The surface covered on this target, a regulatory protein from Eubacteriales, is a stretch of helix together with neighbouring loop and strand residues. It is rich in arginine and lysine, whose side chains offer a binder both a positive tip to pair with and a hydrocarbon stem to lie against.

Target sequence: MSNDRKNKFVSIGYGNVVNSDRVLAVLSVSGHAAQRRLKIAEEQGKLIDGTCGRKTRAIIVLDQDGCVLTTGLNAQTLTDRLNGENTDDE

Starting antibody Fv: VH: QVQLQQSGPELVKPGASVKISCKASGYTFTRYSMNWVKQRPGQGLEWIGRIFPYEGETNYSEKFKGKATLTADKSSSTAYMHLSSLTSVDSAVYFCARDGLPGGVPGELEYWGQGTSVTVSS VL: DILLTQSPAILSVSPGERVSLSCRASQSVDDLLHWYQQRTNGSPRPLIKYADLLASGIPSRFSGSGSGTDFTLNINSVESEDIADYFCQQFYDDSPTFGAGTKLELK

This is the structural model for those sequences.
């Protein structure tokens, strides 16, 4: 609806970013459906590890071929950033 | 190939403590959490807790809080479990087990050590 | 805590028989139920993941089914190497629990 023109890369921690236009969903890792999806993606070589060995708090479903990206940000923090809230330092 | 090599059997007296090691190889040690599981004869498996080696964060089963302390040494790729104030109910085989996914995502325990027998003599 | 009840506790079978092992959860765990095999003096190894996904290196005679509270592990045609203890495990909440196991033995 509001803003297709905002082809913005959004920080997901540890120097990693995601293209906000390619995010289909953000799932909390404590959400039960996310865990099976993560394992299937990992077995298909479609899991992108964005936590660098730290605890995963959310997964990001991308709009390309079942690819899944992990983050140490909780789902709410990531959602706020994707919606343009809590922007980086001014 | 992922391998988890545990320290050898322990024979200890009541009231003593023990420290079990689990040396990991074949993967990036800091990318996966390490779990510990207790098995007594005829009692099945009990999850003790886990450690995230990168930052040292731990989660414990309520039953094992105060009994077990988990640590990890990143430089040697070795996880440790310290068991305190041992009694006969602590006699068991103890396993380390690595998660199947990086970042400690809950799932199956994919790789297991060979087990360490702890016997608390009366 | 989520209680997992496995039945039977001991199952005696002849080679070639088809067997089914049951695991029942005290509340729904969706499909977050895993099965392990442990041979005598061995370590557990993954057998079935997420109720129905065959783990790497596991023969196709093994299969799993179920969701919610009732889960089944099937062995199509039992072989002597299948003599082991079988455990179910849930990771629905932050504290995994295991069933007490089913001991599979040859008659």
């Amino acid at each position: 609806m509001s803003n297709d023109r905002k082809n913005k890369f959004v920080s997901i921690g540890y120097g990693n970013v995601v293209n906000s236009d390619r995010v289909l969903a953000v799932l909390s890792v404590s959400g039960h459906a996310a865990q099976r999806r993560l394992k299937i993606a990992e077995e298909q070589g479609k899991l992108i590890d964005g936590t660098c060995g730290r605890k995963t708090r959310a997964i990001i479903v991308l709009d390309q071929d079942g690819c899944v990206l992990t983050t140490g940000l909780n789902a709410q923090t990531l959602t706020d950033r994707l919606n343009g809230e809590n922007t980086d330092d001014e | 190939q992922v391998q988890l090599q545990q320290s050898g059997p322990e024979l200890v007296k009541p009231g003593a403590s023990v420290k079990i090691s689990c040396k990991a190889s074949g993967y990036t040690f800091t990318r996966y959490s390490m779990n510990w599981v207790k098995q007594r004869p005829g009692q099945g498996l009990e999850w003790i807790g886990r450690i995230f080696p990168y930052e040292g964060e731990t989660n414990y089963s309520e039953k094992f809080k105060g009994k077990a302390t988990l640590t990890a040494d990143k430089s040697s790729s070795t996880a440790y479990m310290h068991l305190s104030s041992l009694t006969s109910v602590d006699s068991a085989v103890y396993f380390c087990a690595r998660d199947g996914l990086p970042g400690g995502v809950p799932g199956e325990l994919e790789y297991w050590g060979q087990g360490t027998s702890v016997t608390v003599s009366s | 805590d989520i209680l997992l009840t496995q039945s039977p506790a001991i199952l005696s079978v002849s080679p070639g028989e088809r067997v089914s092992l049951s695991c029942r959860a005290s509340q729904s765990v969706d499909d977050l139920l895993h099965w392990y095999q442990q041979r005598t003096n061995g370590s557990p190894r993954p057998l079935i993941k997420y109720a129905d996904l065959l783990a790497s290196g596991i023969p196709s005679r093994f299969s799993g089914s179920g969701s919610g509270t009732d889960f089944t592990l099937n062995i199509n045609s039992v072989e002597s190497e299948d003599i082991a203890d079988y455990f179910c495990q849930q990771f629905y909440d932050d504290s995994p629990t295991f069933g007490a196991g089913t001991k599979l033995e040859l008659k």

Residues are numbered sequentially along each chain, not by an antibody scheme. All structures and binding outcomes here are computer predictions rather than measurements. Each mutant is made from and compared with the working design, the best so far, and only improvements are carried forward.

For binding to the target, light Tyr92 to Ile is predicted to be neutral. In CDR-L3, the tyrosine rests against target His32 and shares a backbone hydrogen bond with it, whereas isoleucine only grazes target Ser30 and Gln35. Contacts from light Tyr50 to target Gln35 and light Asp52 to target Arg36 also lapse. The contacts do not explain why these losses cost so little.

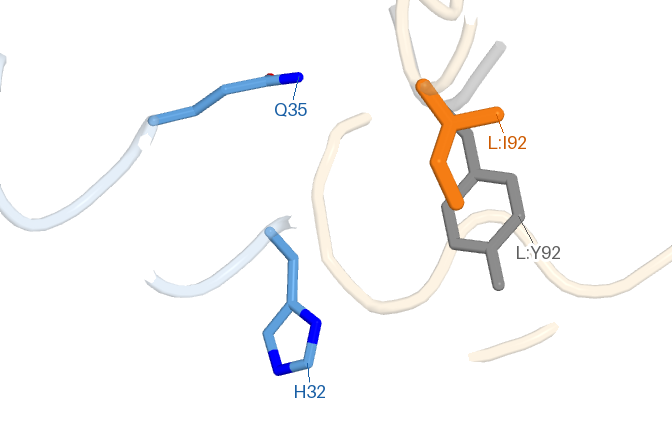
Light Tyr92 to Ile beside target His32 and Gln35, with the old side chain gray, the new one orange and the target residues blue. Only one of the repeated predictions is pictured each time, with dashes for its possible hydrogen bonds; only those that persist from model to model count as bonds in the text.

The computed outcome of light Tyr50 to His is a loss of binding. This CDR-L2 tyrosine lies across Gln35, Arg36 and Lys39 of the target helix, with a backbone hydrogen bond to Arg36. Histidine scarcely reaches the latter two, so its smaller, more polar ring probably covers too little surface. Farther away, heavy Glu55 loses its hold on target Arg54, which heavy Phe52 now touches.

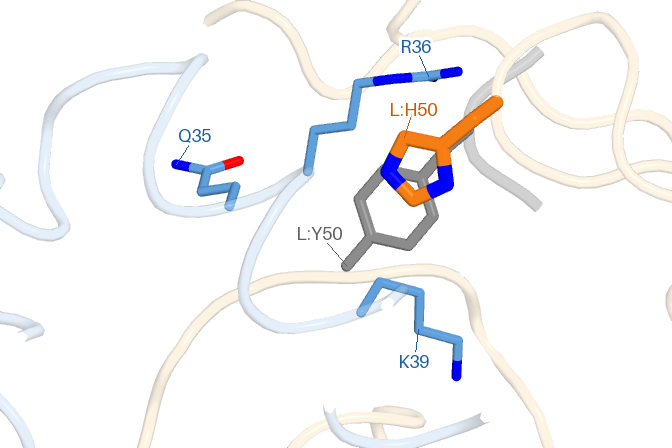
Light Tyr50 to His, with target Gln35, Arg36 and Lys39.

Predicted binding after light Tyr50 to Ser deteriorates sharply, and the antibody can no longer be placed reliably. Serine offers a hydroxyl but no ring to span the three helix residues, which suggests that the ring is what matters.

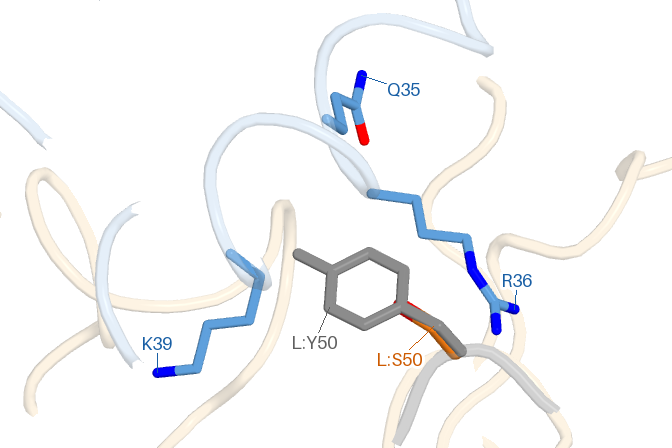
Light Tyr50 to Ser, overlaid on the working design's pose, with target Gln35, Arg36 and Lys39.

For modelled binding, light Asp52 to Glu is neutral. Either acid at this CDR-L2 position forms a salt bridge with target Arg36, whose flexible side chain presumably accommodates the extra methylene group.

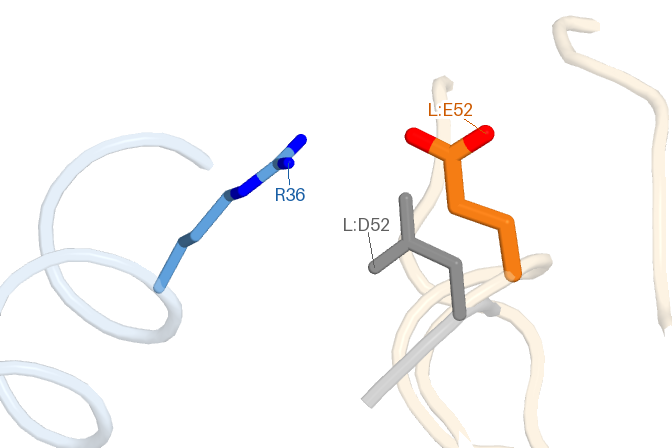
Light Asp52 to Glu, with target Arg36.

The expected outcome of heavy Leu101 to Asp is a large loss of binding. The CDR-H3 leucine nestles against target Leu38, Lys39 and Glu42, while the mutant has no dependable pose. A likely reason is that aspartate removes hydrophobic surface and puts a negative charge near the target's glutamate.

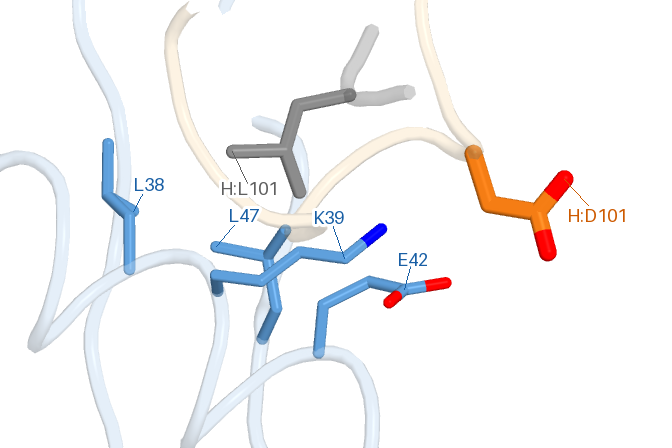
Heavy Leu101 to Asp, overlaid on the working design's pose, with target Leu38, Lys39, Glu42 and Leu47.

Computed binding after heavy Glu110 to Lys remains comparable. Reversing this CDR-H3 charge removes a salt bridge to target Lys39, and the new lysine finds no lasting partner. The antibody shifts, costing heavy Gly100 and Leu101 contacts with the helix. Meanwhile heavy Phe52 meets target Arg54, and heavy Glu57 lies against target Lys55 and pairs with target Arg57, gains that may offset the losses.

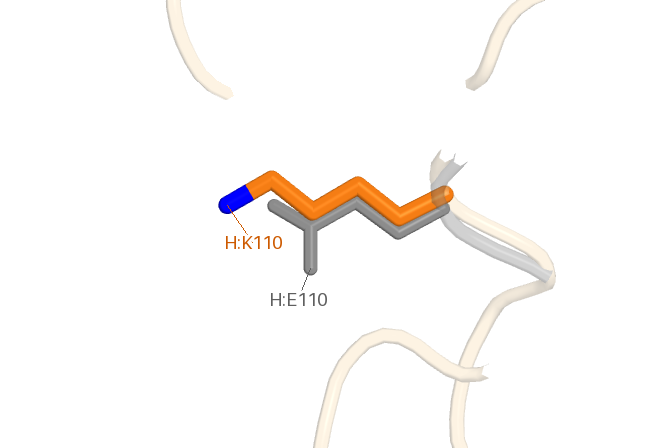
Heavy Glu110 to Lys, with the earlier binder overlaid on the new pose.

For binding to the target, light Asp52 to Gly is predicted to be detrimental. Glycine cannot replace the salt bridge to target Arg36, and heavy Leu101 and Pro102 lose touch with target Glu42 and Leu47, respectively. Since the same bridge disappears harmlessly in the light Ile92 mutant, added loop flexibility may share the blame.

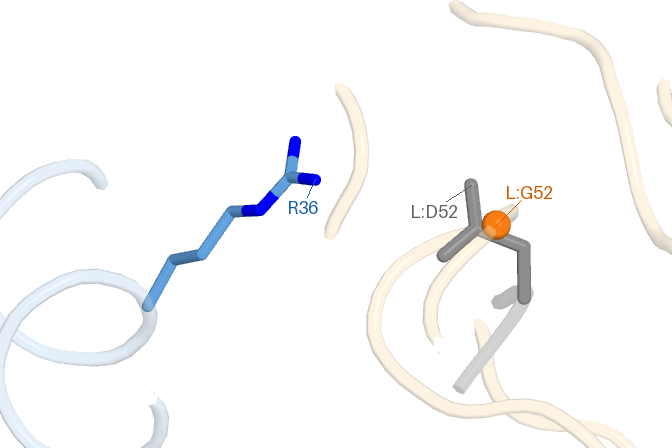
Light Asp52 to Gly, with target Arg36.

The modelled outcome of light Tyr50 to Gly is a severe loss of binding. With no side chain left to cover target Gln35, Arg36 and Lys39, no trustworthy pose emerges. As with serine, the result points to a need for bulk.

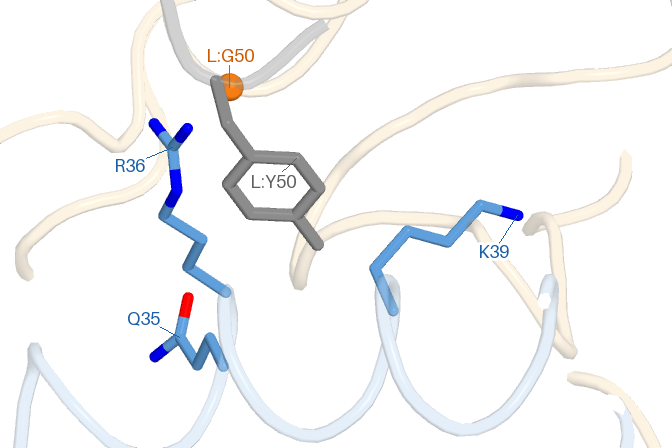
Light Tyr50 to Gly, overlaid on the working design's pose, with target Gln35, Arg36 and Lys39.

Expected binding after light Asp52 to Tyr deteriorates greatly. The charge that pairs with target Arg36 is gone, and the complex is too uncertain to show new contacts. Glycine also lacks that charge yet costs less, so the large ring may cause crowding as well.

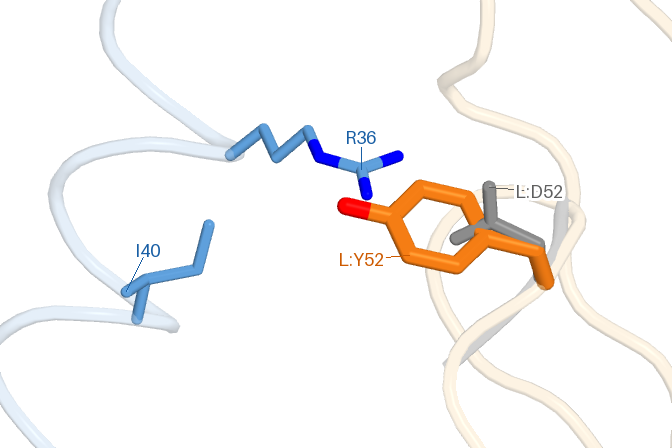
Light Asp52 to Tyr, overlaid on the working design's pose, with target Arg36 and Ile40.

For computed binding, light Leu53 to Phe is neutral. The CDR-L2 leucine leans on target Arg36, but phenylalanine makes no consistent contact, and light Tyr92 also lets go of target His32. Neither interaction appears essential.

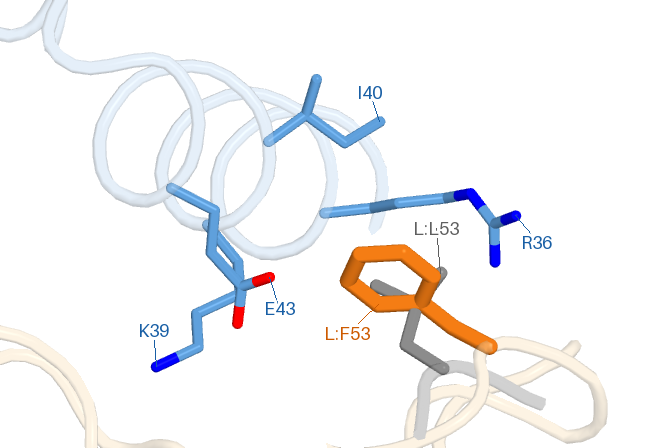
Light Leu53 to Phe, with target Arg36, Lys39, Ile40 and Glu43.

The predicted outcome of light Tyr50 to Trp is no real change in binding. Tryptophan covers target Gln35, Arg36 and Lys39 as tyrosine does, though without the backbone hydrogen bond. Taken with histidine, serine and glycine, it suggests that a broad aromatic face is the main requirement. The working design is still the starting antibody.

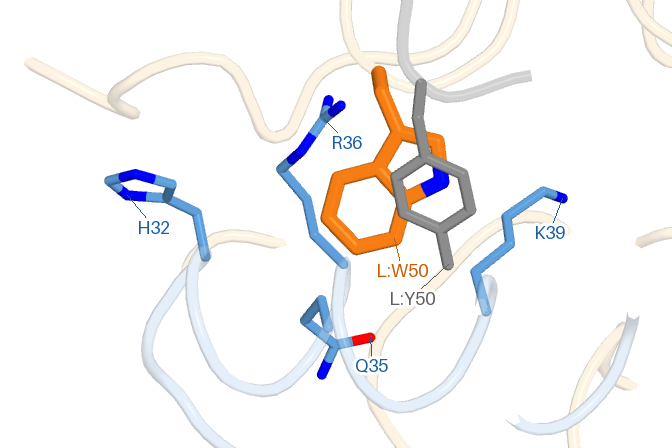
Light Tyr50 to Trp, with target His32, Gln35, Arg36 and Lys39.

Modelled binding after heavy Glu55 to Asp improves. The CDR-H2 glutamate lies along target Arg54 and forms a salt bridge with it, whereas the shorter aspartate merely brushes target Lys55. Heavy Phe52 gains contact with target Arg54, heavy Leu101 exchanges target Glu42 for Gln35, and heavy Pro102 leaves target Leu47. The shorter acid may let the loops settle more favorably, but the contacts give no clear explanation. Heavy Asp55 enters the working design.

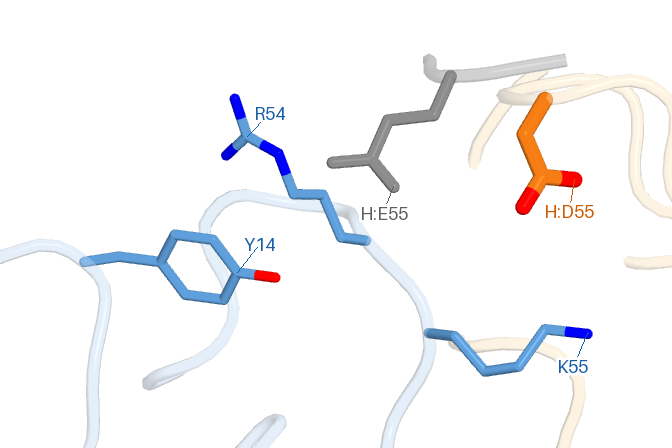
Heavy Glu55 to Asp, with target Tyr14, Arg54 and Lys55.

For binding to the target, heavy Tyr54 to Phe is expected to be neutral. Without its hydroxyl, this CDR-H2 residue loses a hydrogen bond to target Arg54, but the ring stays against that arginine and also meets target Gly53. Heavy Glu110 comes near the like-charged target Glu42. The hydroxyl seems dispensable, though with nothing gained the tyrosine stays.

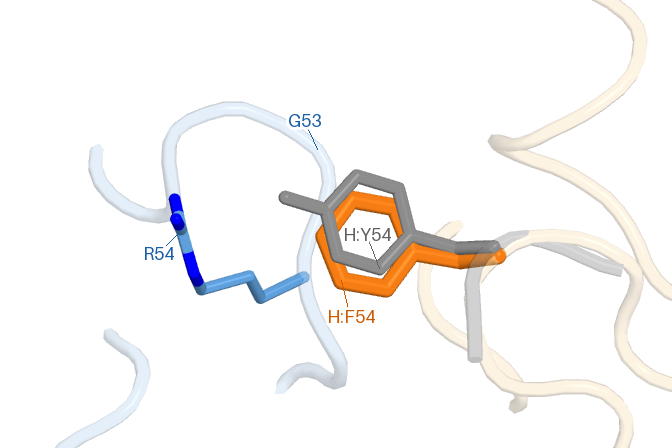
Heavy Tyr54 to Phe, with target Gly53 and Arg54.

The computed outcome of light Phe91 to Ser is a gain in binding. The CDR-L3 phenylalanine has no stable contact with the target, while serine makes hydrogen bonds to target Gln35, involving both backbone and side chain. A small polar residue suits the glutamine's amide, apparently enough to outweigh a lost hydrogen bond from light Asp30 to target His32 and the approach of heavy Glu110 to target Glu42. Light Ser91 joins heavy Asp55 in the working design.

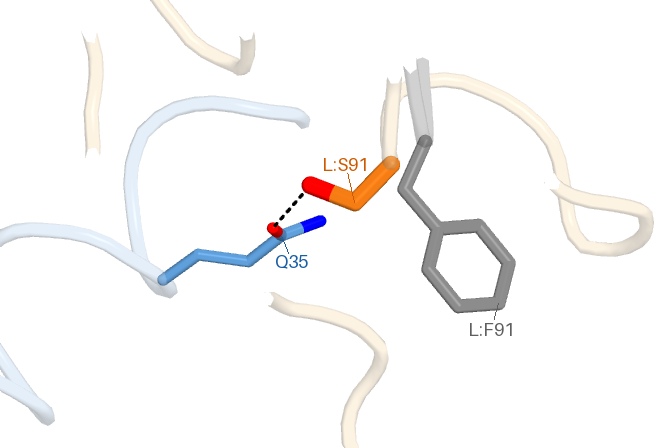
Light Phe91 to Ser, with target Gln35.

Predicted binding after light Ser91 to Gly deteriorates. Glycine loses the hydrogen bonds and only skims target Gln35. The value of serine therefore seems to lie in its polar contacts and not just its small size, and it is retained.

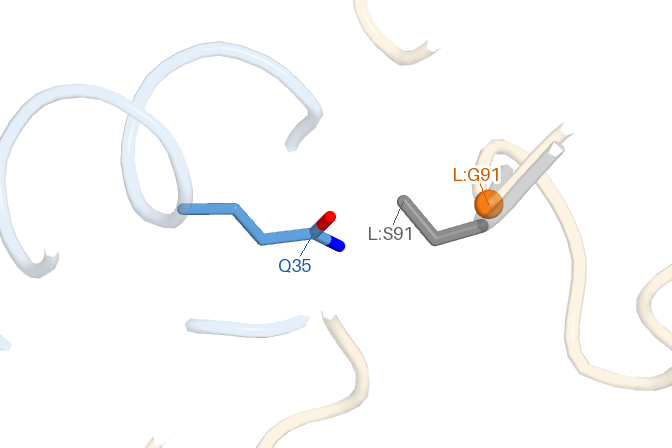
Light Ser91 to Gly, with target Gln35.

The best design overall carries two substitutions, heavy Glu55 to Asp and light Phe91 to Ser. It is predicted to bind far better than the starting antibody, and its interface is modelled with confidence.

Final antibody Fv: VH: QVQLQQSGPELVKPGASVKISCKASGYTFTRYSMNWVKQRPGQGLEWIGRIFPYDGETNYSEKFKGKATLTADKSSSTAYMHLSSLTSVDSAVYFCARDGLPGGVPGELEYWGQGTSVTVSS VL: DILLTQSPAILSVSPGERVSLSCRASQSVDDLLHWYQQRTNGSPRPLIKYADLLASGIPSRFSGSGSGTDFTLNINSVESEDIADYFCQQSYDDSPTFGAGTKLELK

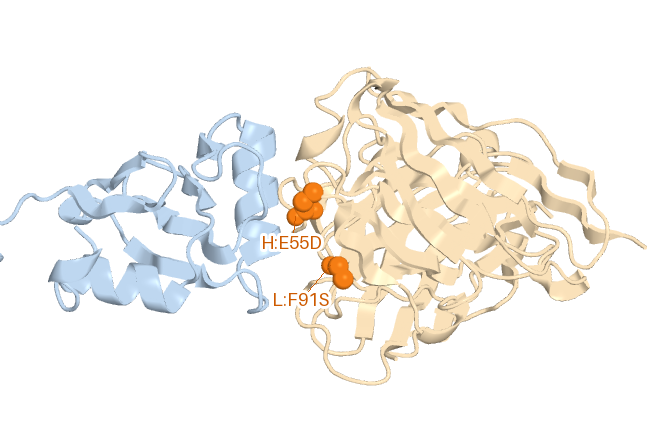
The whole final complex, with the target pale blue, the binder pale orange and the side chains that differ from the start as orange spheres.

Against this target, the predictions favor a binder that covers the helix with a large aromatic at light 50, either tyrosine or tryptophan, and a hydrophobic leucine at heavy 101. Beside these they favor an acid of either length at light 52 for target Arg36, and a small hydrogen-bonding serine at light 91 for target Gln35. At the target loop bearing Arg54 and Lys55, aspartate is preferred to glutamate at heavy 55, and either tyrosine or phenylalanine serves at heavy 54. Heavy Phe52, Glu57, Val105 and Glu108 also contact the target in the final model, but their importance is untested. Light 53, light 92 and heavy 110 each tolerate the one substitution tried. The choices to avoid, by these predictions, are a smaller side chain at light 50, aspartate at heavy 101, glycine or tyrosine at light 52, and glycine or phenylalanine at light 91.